# Fitting a minibinder to the loops of an ASCH domain

The surface this binder covers is mostly loops, with a short stretch of helix and a mix of charged side chains, hydrophobic ones and exposed backbone. It belongs to an ASCH domain-containing protein from Actinomycetes, and its partner is a 64-residue helical minibinder.

Target sequence: MTRVVIQPSYGLPRFRRHWTQTLDRTVAFTGLADALDGRELADLRALHPAGEAHFWGASAAHDRRMAQLGTGDVVLLTGRKQVLAVGEVGLVLRNPAFARALWNPAPDVCNWDNVYSLLALTQTRIPYERVWELPGFNPGDNFMGLRLLDDTKAAAVLSGLGITTATSGTGFAVG

Starting binder: MSEEDKKFVAKFEAYIEMYDDPSSDEVKKLLGPFTKKQKKALKKYFEENPEDKPDWIKMDLLDD

The two are predicted to dock like this:
Amino acid sequence: MTRVVIQPSYGLPRFRRHWTQTLDRTVAFTGLADALDGRELADLRALHPAGEAHFWGASAAHDRRMAQLGTGDVVLLTGRKQVLAVGEVGLVLRNPAFARALWNPAPDVCNWDNVYSLLALTQTRIPYERVWELPGFNPGDNFMGLRLLDDTKAAAVLSGLGITTATSGTGFAVG
Amino acid sequence: MSEEDKKFVAKFEAYIEMYDDPSSDEVKKLLGPFTKKQKKALKKYFEENPEDKPDWIKMDLLDD
Repeated sequence: MTRVVIQPSYGLPRFRRHWTQTLDRTVAFTGLADALDGRELADLRALHPAGEAHFWGASAAHDRRMAQLGTGDVVLLTGRKQVLAVGEVGLVLRNPAFARALWNPAPDVCNWDNVYSLLALTQTRIPYERVWELPGFNPGDNFMGLRLLDDTKAAAVLSGLGITTATSGTGFAVG
Repeated sequence: MSEEDKKFVAKFEAYIEMYDDPSSDEVKKLLGPFTKKQKKALKKYFEENPEDKPDWIKMDLLDD
């Protein structure tokens, strides 16, 4: 069963800068191989044969939720009361050195120890109102927190927003 | 800052990642219970780390 995560992603200046660095463009992770162990690099190359990918992440505060995320899962990246992007998860890593290579945070700024690649990404302008009307959701929900949806809500989001995944064999699409 | 203040700031930062454009009433409810010491710690942190301050926290809300 495809998991769906809603992740606030645009609320801090640092997140908006991260967005320009890794979501508005791909990153050639083969050029950052010094920050990856051999298994991580091999896994990224298997999922991303062009040697580049979009990446996103989350701080260690989210370790438990991030540990449940896996290849083929869907993320809804939110901000400004909208779903701003929909992505299909590739490889999930816990690798602080790679996060620093991706985003180059200031020394005292919270690092994104959890990193994930995206097999596919579509930037969107889906207002929260379209999510609120789906089964199991409520009007006015601000989607606070990194939220792993239960299976019923996940199915409602995938069906209601027309989301398919490459991993399911249908190809990535947002409806 | 004391170790207690550092823990408070870290917990608050991780928590505010949960907010996307709260109303002024929600901001008031969030910040209202904080002590003067806690507000001072947050103010210092945001002065030193402006990229970690959300737009909806004005620095004057952390005075007193």

Every structure and binding effect here is computed, not measured. Each candidate is made from the baseline, meaning the best design so far, and mutations are always in the binder.

## The first helix and the loop facing target R14

The first candidate is A14->Q. Binder A14 sits in the first helix and just grazes target A61. The mutation is predicted to strongly disfavor binding, and the binder no longer settles into a reliable position. A plausible reason is that the space holding alanine's methyl group cannot take a longer, polar side chain.

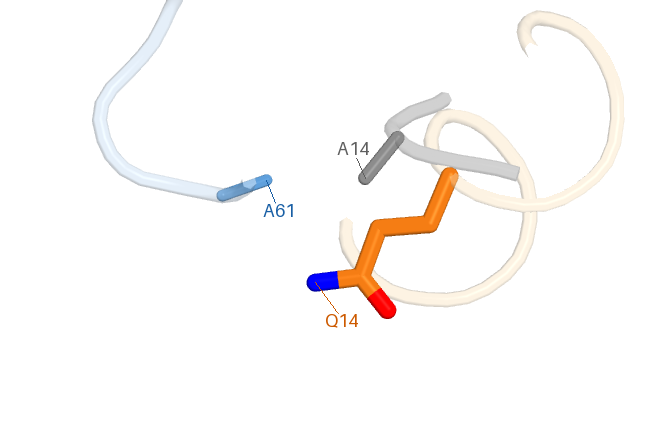
A14->Q beside target A61, with the old side chain in gray, the new one in orange and target residues in blue. In every panel, a dashed line is a polar contact in that particular model; only those that persist from model to model count as bonds in the text.

D52->F changes a binder loop aspartate that forms a salt bridge with target R14. The predicted interaction suffers badly, with no convincing bound arrangement. Phenylalanine can stack against arginine, but that is apparently no substitute for a negative charge here.

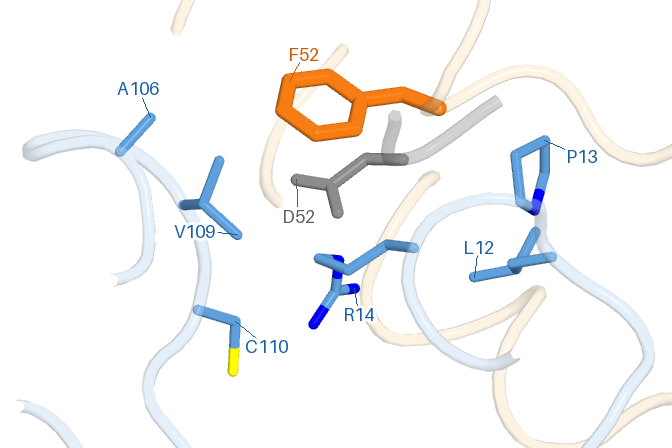
D52->F with target L12, P13, R14, A106, V109 and C110.

In the same loop, N49->L replaces an asparagine that brushes target D108 and V109. With this mutation, the modelled interaction is severely undermined and the binder's placement becomes uncertain. Leucine is similar in size, so the lost polarity may matter, though such light contacts hardly explain the drop.

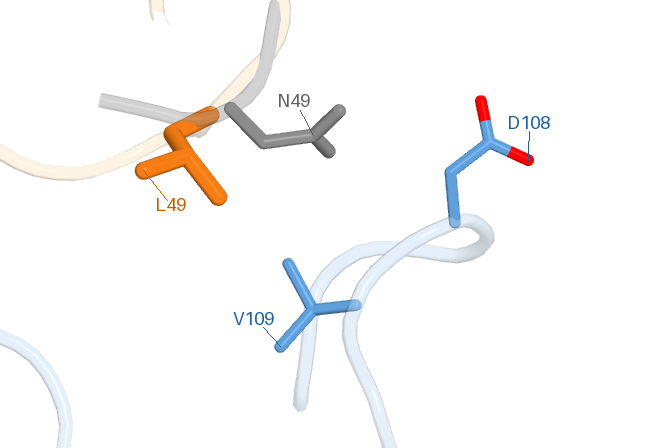
N49->L near target D108 and V109.

## Polar contacts in the binder's loops

D20->Q alters a loop residue that rests against target G79 and hydrogen bonds to target Y128 and the backbone of R80 and K81. Its predicted influence on binding is roughly neutral, so the baseline stays.

The glutamine lies against target P8 and T78, bonding to T78, Y128 and the backbone of G79, N142 and F143. Binder E13 also gains a salt bridge with target R14. One polar network seems to have been traded for another of similar worth.

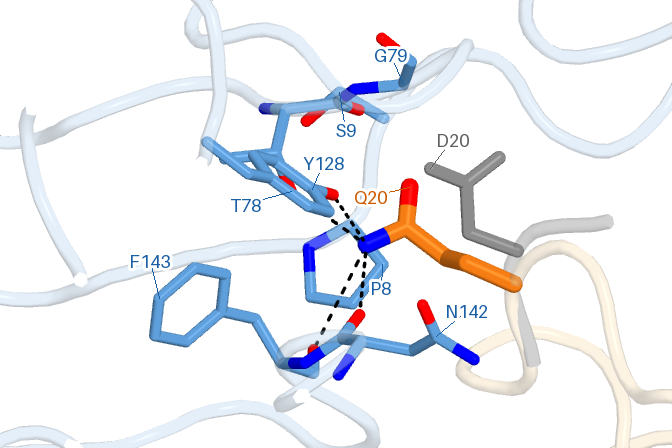
D20->Q among target P8, T78, G79, Y128, N142 and F143.

N49->D puts an acid in place of the asparagine that skims target D108 and V109. The computed interaction suffers heavily, and no dependable complex emerges. Repulsion from target D108 could contribute, but uncharged leucine also fares poorly. Both replacements lack asparagine's side-chain hydrogen bond donor, which may be the common thread.

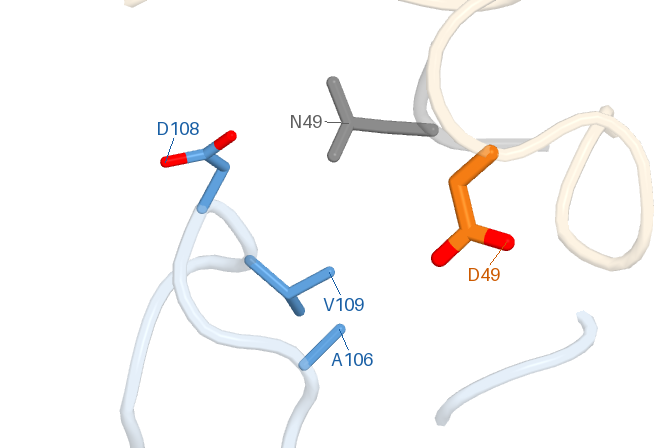
N49->D near target A106, D108 and V109.

D20->N keeps the shape but removes the charge of the aspartate bonded to target R80, K81 and Y128. The predicted interaction is reinforced, and this candidate becomes the baseline.

Binder N20 nestles against target P8 and G79, with hydrogen bonds to T78 and the backbone of target Y10, G11 and T78. Binder D21 takes over the bond to the target R80 backbone. An amide both donates and accepts hydrogen bonds, which probably suits exposed backbone. Since glutamine brings no gain, the shorter reach seems to matter too.

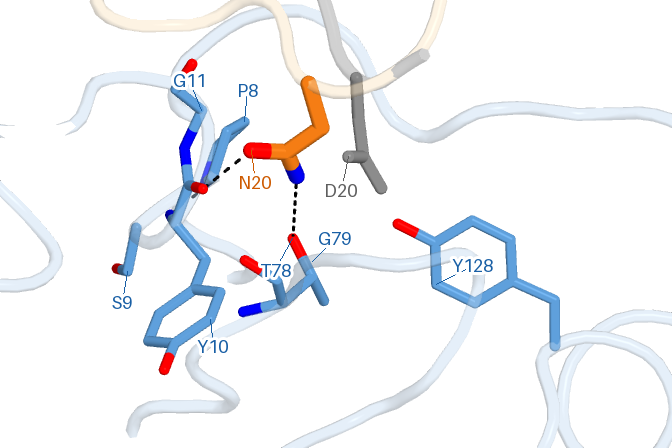
D20->N among target P8, S9, Y10, G11, T78, G79 and Y128.

## Around target L12, R14 and R17

D52->R + K53->W changes the acid paired with target R14 and a neighboring lysine in slight contact with target L12 and P13. The pair is predicted to sharply disfavor binding, leaving no trustworthy binding mode. Placing one arginine opposite another is a likely cause, although the bulky tryptophan may share the blame.

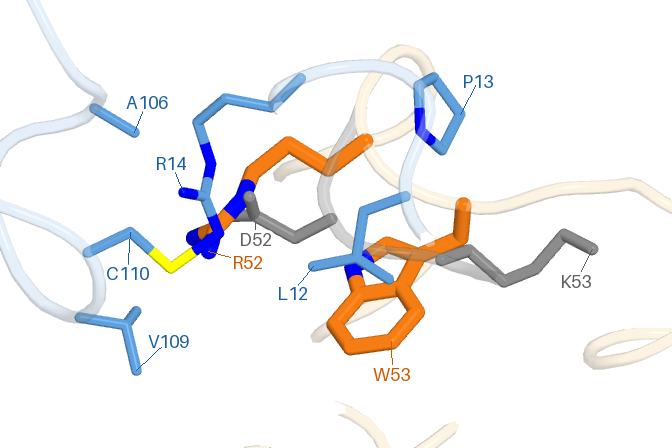
D52->R + K53->W with target L12, P13, R14, A106, V109 and C110.

N49->H + D52->E changes binder N49, now lightly touching target A106, and the same acidic partner of target R14. The modelled interaction benefits, and both mutations join the baseline.

H49 leans on target D108 and hydrogen bonds to it, while E52 forms a salt bridge with target R17 and lies against V109. Binder E51 gives up its contacts with target R14 and R17, but binder E17 now pairs with R14, and binder I16 meets target L12. Keeping a donor at 49 and extending the acid at 52 may both help, though their contributions cannot be separated.

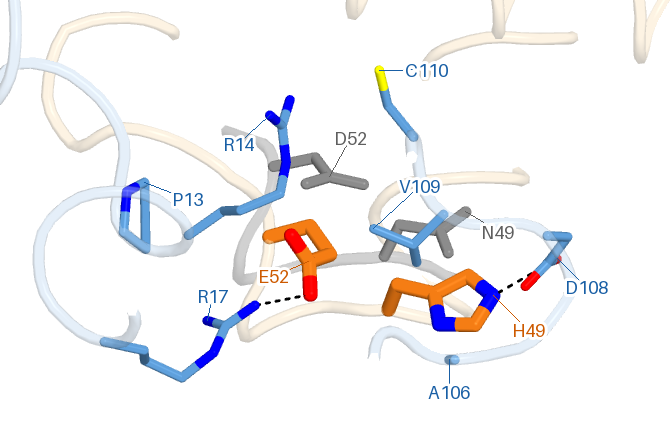
N49->H + D52->E with target R14, R17, A106, D108 and V109.

I16->W enlarges the first-helix residue that now rests on target L12. The predicted interaction is undermined, so isoleucine stays. Tryptophan still contacts L12, while binder E13 picks up target C110 and binder E17 stops packing against target S59. The large ring finds no new partner and may simply nudge the helix out of its preferred fit.

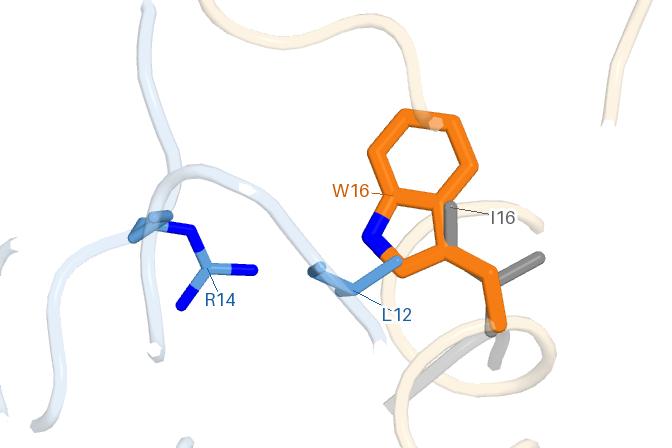
I16->W beside target L12 and R14.

## The loops at binder positions 20, 53 and 54

N20->I + K53->Y replaces the asparagine bonded to the backbone of target S9, Y10, G11 and T78, along with a lysine that only brushes target P13. Together they are predicted to strongly disfavor binding, and the binder cannot be placed with any certainty. Isoleucine's side chain makes no hydrogen bonds, a plausible cause, but the tyrosine's part is unknown.

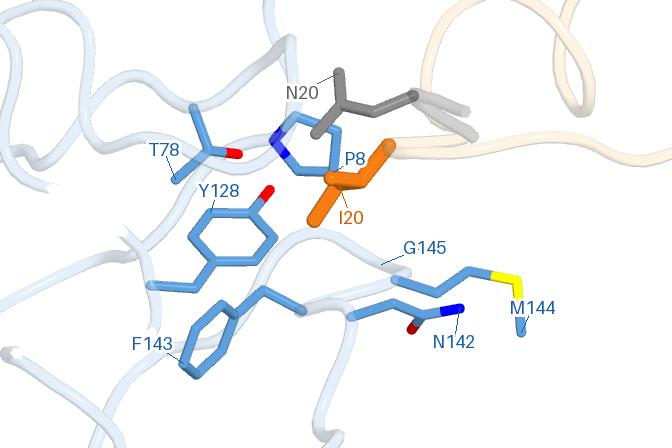
N20->I with target P8, T78, Y128, N142, F143, M144 and G145.

N20->F + P54->S changes that same asparagine and a loop proline seated against target L12 and P13. The computed interaction suffers greatly.

The binder shifts, leaving F20 without a lasting partner, while S54 bonds to the backbone of target G11. Binder E17 loses its links to target R14 and S59, and new packing elsewhere does not compensate. Losing the amide, losing proline's rigidity, or both could be responsible.

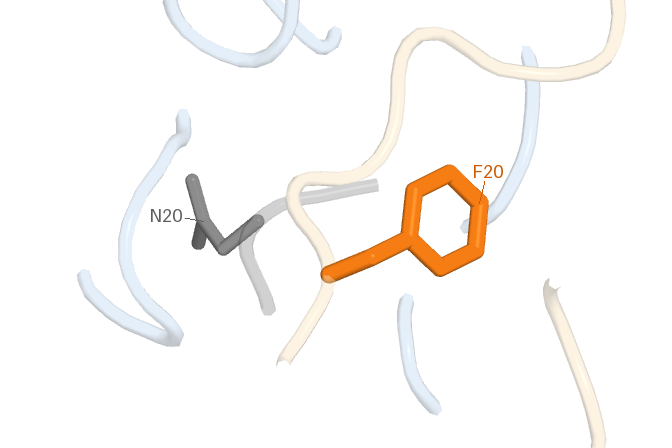
N20->F, with no target residue near enough to be drawn.

## Facing the target loop around V109 and C110

Y15->F removes a hydroxyl from a first-helix tyrosine that has no consistent contact with the target. The predicted interaction is essentially undisturbed, and the baseline keeps its tyrosine. Phenylalanine does not engage the target either, which probably explains the indifference.

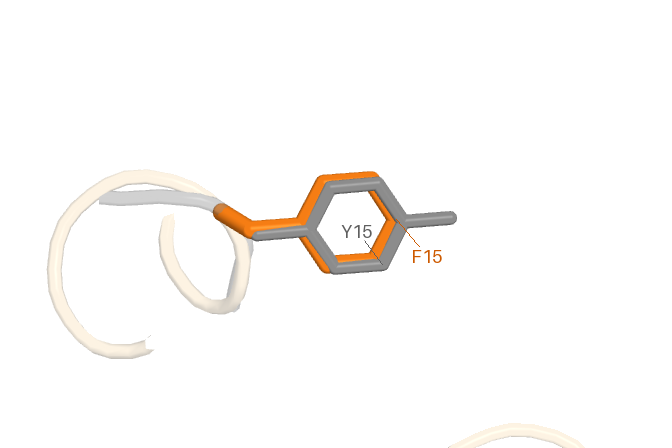
Y15->F, with no target residue in drawing range.

A10->Y puts a large ring at another first-helix position with no regular target partner. This mutation is predicted to favor binding and is carried forward.

Binder Y10 lies against target C110 and hydrogen bonds to the backbone of N111, and binder W56 now reaches target L12. Binder N20 trades its backbone bonds with target Y10, G11 and T78 for a bond to N142, so that particular network appears dispensable. The likely gain is that tyrosine spans a gap alanine leaves open.

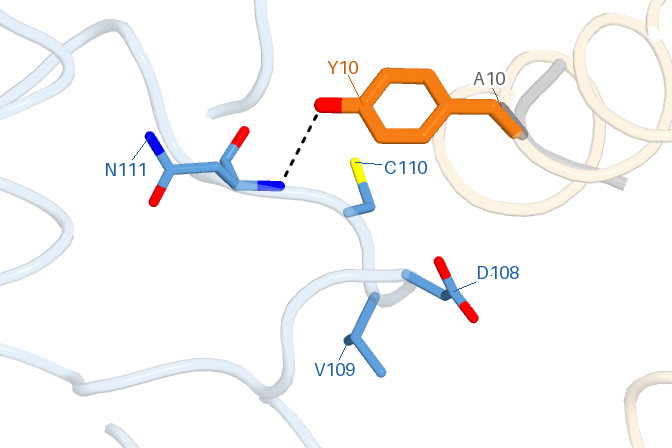
A10->Y against target D108, V109, C110 and N111.

E52->K reverses the charge of the loop residue that pairs with target R17 and rests on V109. The modelled interaction suffers severely, with no well-defined complex. Lysine is probably repelled by target R14 and R17, consistent with the poor showing of every candidate that lacks an acid here.

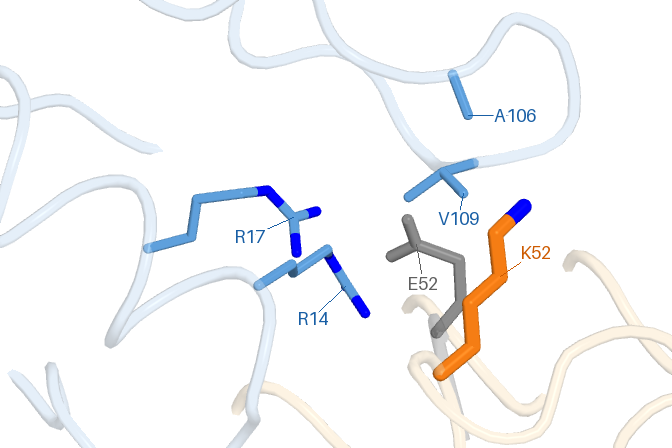
E52->K with target R14, R17, A106 and V109.

Y10->L + A14->S replaces the binder tyrosine contacting target C110 and N111, plus the alanine on the fringe of target S59, A61, H62 and C110. With these mutations, the predicted interaction is undermined, and neither is kept.

Leucine still meets C110 but lacks the hydrogen bond, and serine keeps the same faint contacts as alanine. Binder E17 loses its links to target R14 and H62, although binder M18 gains packing against target H62 and L146. Tyrosine's reach and hydroxyl may be missed, but the serine could also carry a cost.

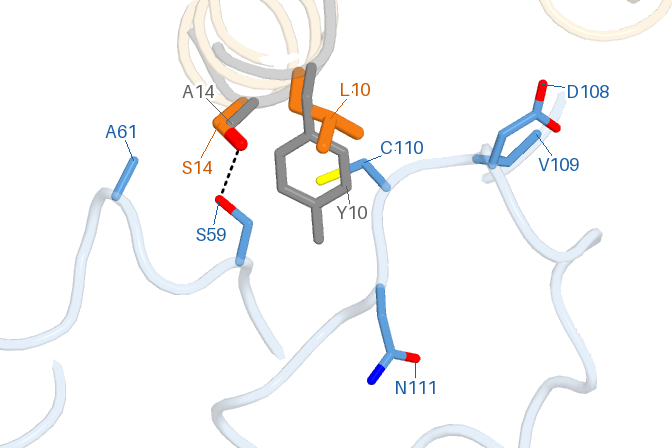
Y10->L + A14->S with target S59, A61, D108, V109, C110 and N111.

## The contacts with target M144, V109 and L12

Y19->D + Y45->F changes a loop tyrosine lying against target M144 and a third-helix tyrosine that grazes target D108 and V109. The combination is predicted to heavily disfavor binding, and no credible bound position remains. Swapping an aromatic ring for a small acid beside a hydrophobic methionine looks costly, though this candidate alone cannot establish the cause.

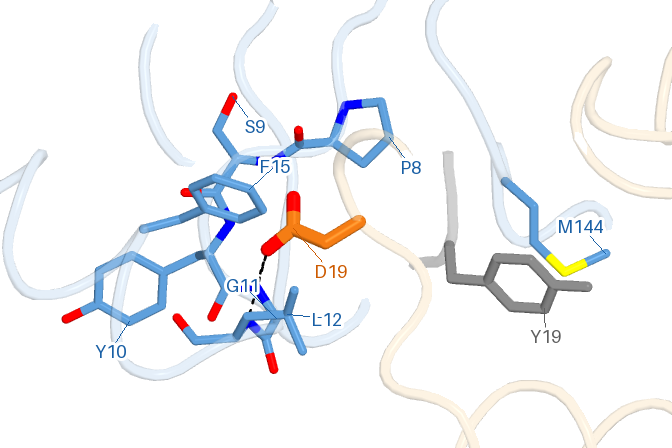
Y19->D with target P8, Y10, L12, F15 and M144.

M18->G + Y45->F pairs the same third-helix mutation with a change at binder M18, which sits against target G145 and shares a backbone hydrogen bond with it. The predicted interaction benefits, and both mutations enter the baseline.

G18 bonds backbone to backbone with target M144, F45 settles on target V109, and binder P54 gains contact with target P13. Binder N20 loses its bonds to target Y128 and N142, and binder W56 leaves target L12. Glycine may let the loop adopt a better shape, and phenylalanine may suit the nonpolar valine, but neither is tested alone. Since F45 is tolerated here, Y19->D becomes the likelier culprit in the previous candidate.

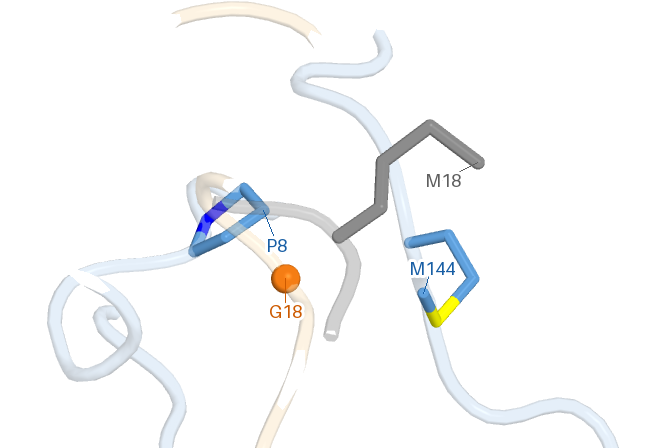
M18->G near target P8 and M144.

Y10->F + E13->V alters two first-helix residues. Binder Y10 now lies along target D108, V109 and C110 and bonds to the D108 backbone, while binder E13 touches target L12 and forms a salt bridge with R14. With this pair, the computed interaction is greatly undermined.

F10 only skims target D108, and V13 holds no persistent contact. Binder I16 and F45 lose their packing, and binder E17 its bond to target H62, despite some new contacts elsewhere. The hydroxyl and the acid may help hold the helix in place, though their shares are unknown.

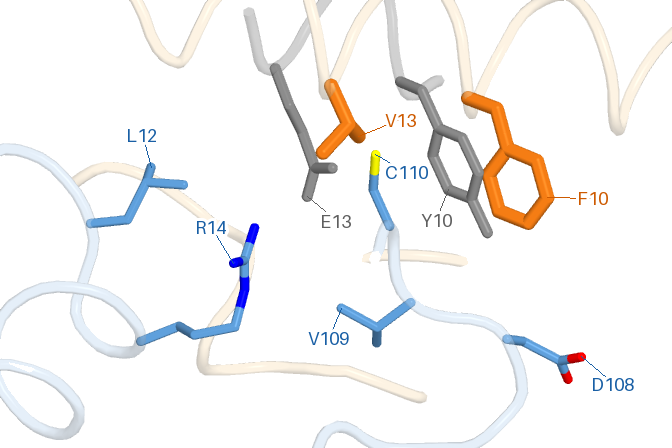
Y10->F + E13->V with target L12, R14, D108, V109 and C110.

## The whole interface

The best design carries A10->Y + M18->G + D20->N + Y45->F + N49->H + D52->E. It is predicted to be a far better binder than the starting design, and its interface is modelled with confidence.

Final binder: MSEEDKKFVYKFEAYIEGYNDPSSDEVKKLLGPFTKKQKKALKKFFEEHPEEKPDWIKMDLLDD

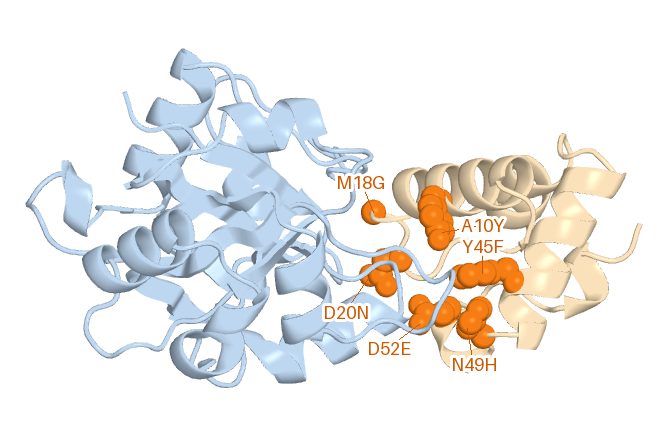
The final complex, with the target in pale blue, the binder in pale orange and side chains that differ from the start as orange spheres.

The predictions favor acids facing the target's arginines. Binder E52 pairs with target R14 and R17, and binder E13 also pairs with R14. Along target P107 to C110, they favor rings and hydrogen bond donors: tyrosine at binder position 10 and, on evidence from paired mutations, phenylalanine at 45 and histidine at 49. Binder K6 adds a salt bridge with target D108.

Binder I16, Y19 and P54 supply hydrophobic contact with target L12, M144 and P13 respectively. Binder E17 bonds to target H62, and binder G18 to the backbone of target M144. Asparagine is the best residue tried at position 20, although it is not among the final design's main contacts.

The predictions argue against an aromatic or positive residue at binder position 52, leucine or aspartate at 49, and extra bulk at 14 or 16. Less directly, because the evidence comes from paired mutations, they also discourage hydrophobic residues at 20, an acid at 19, and removing the polar groups at 10 and 13.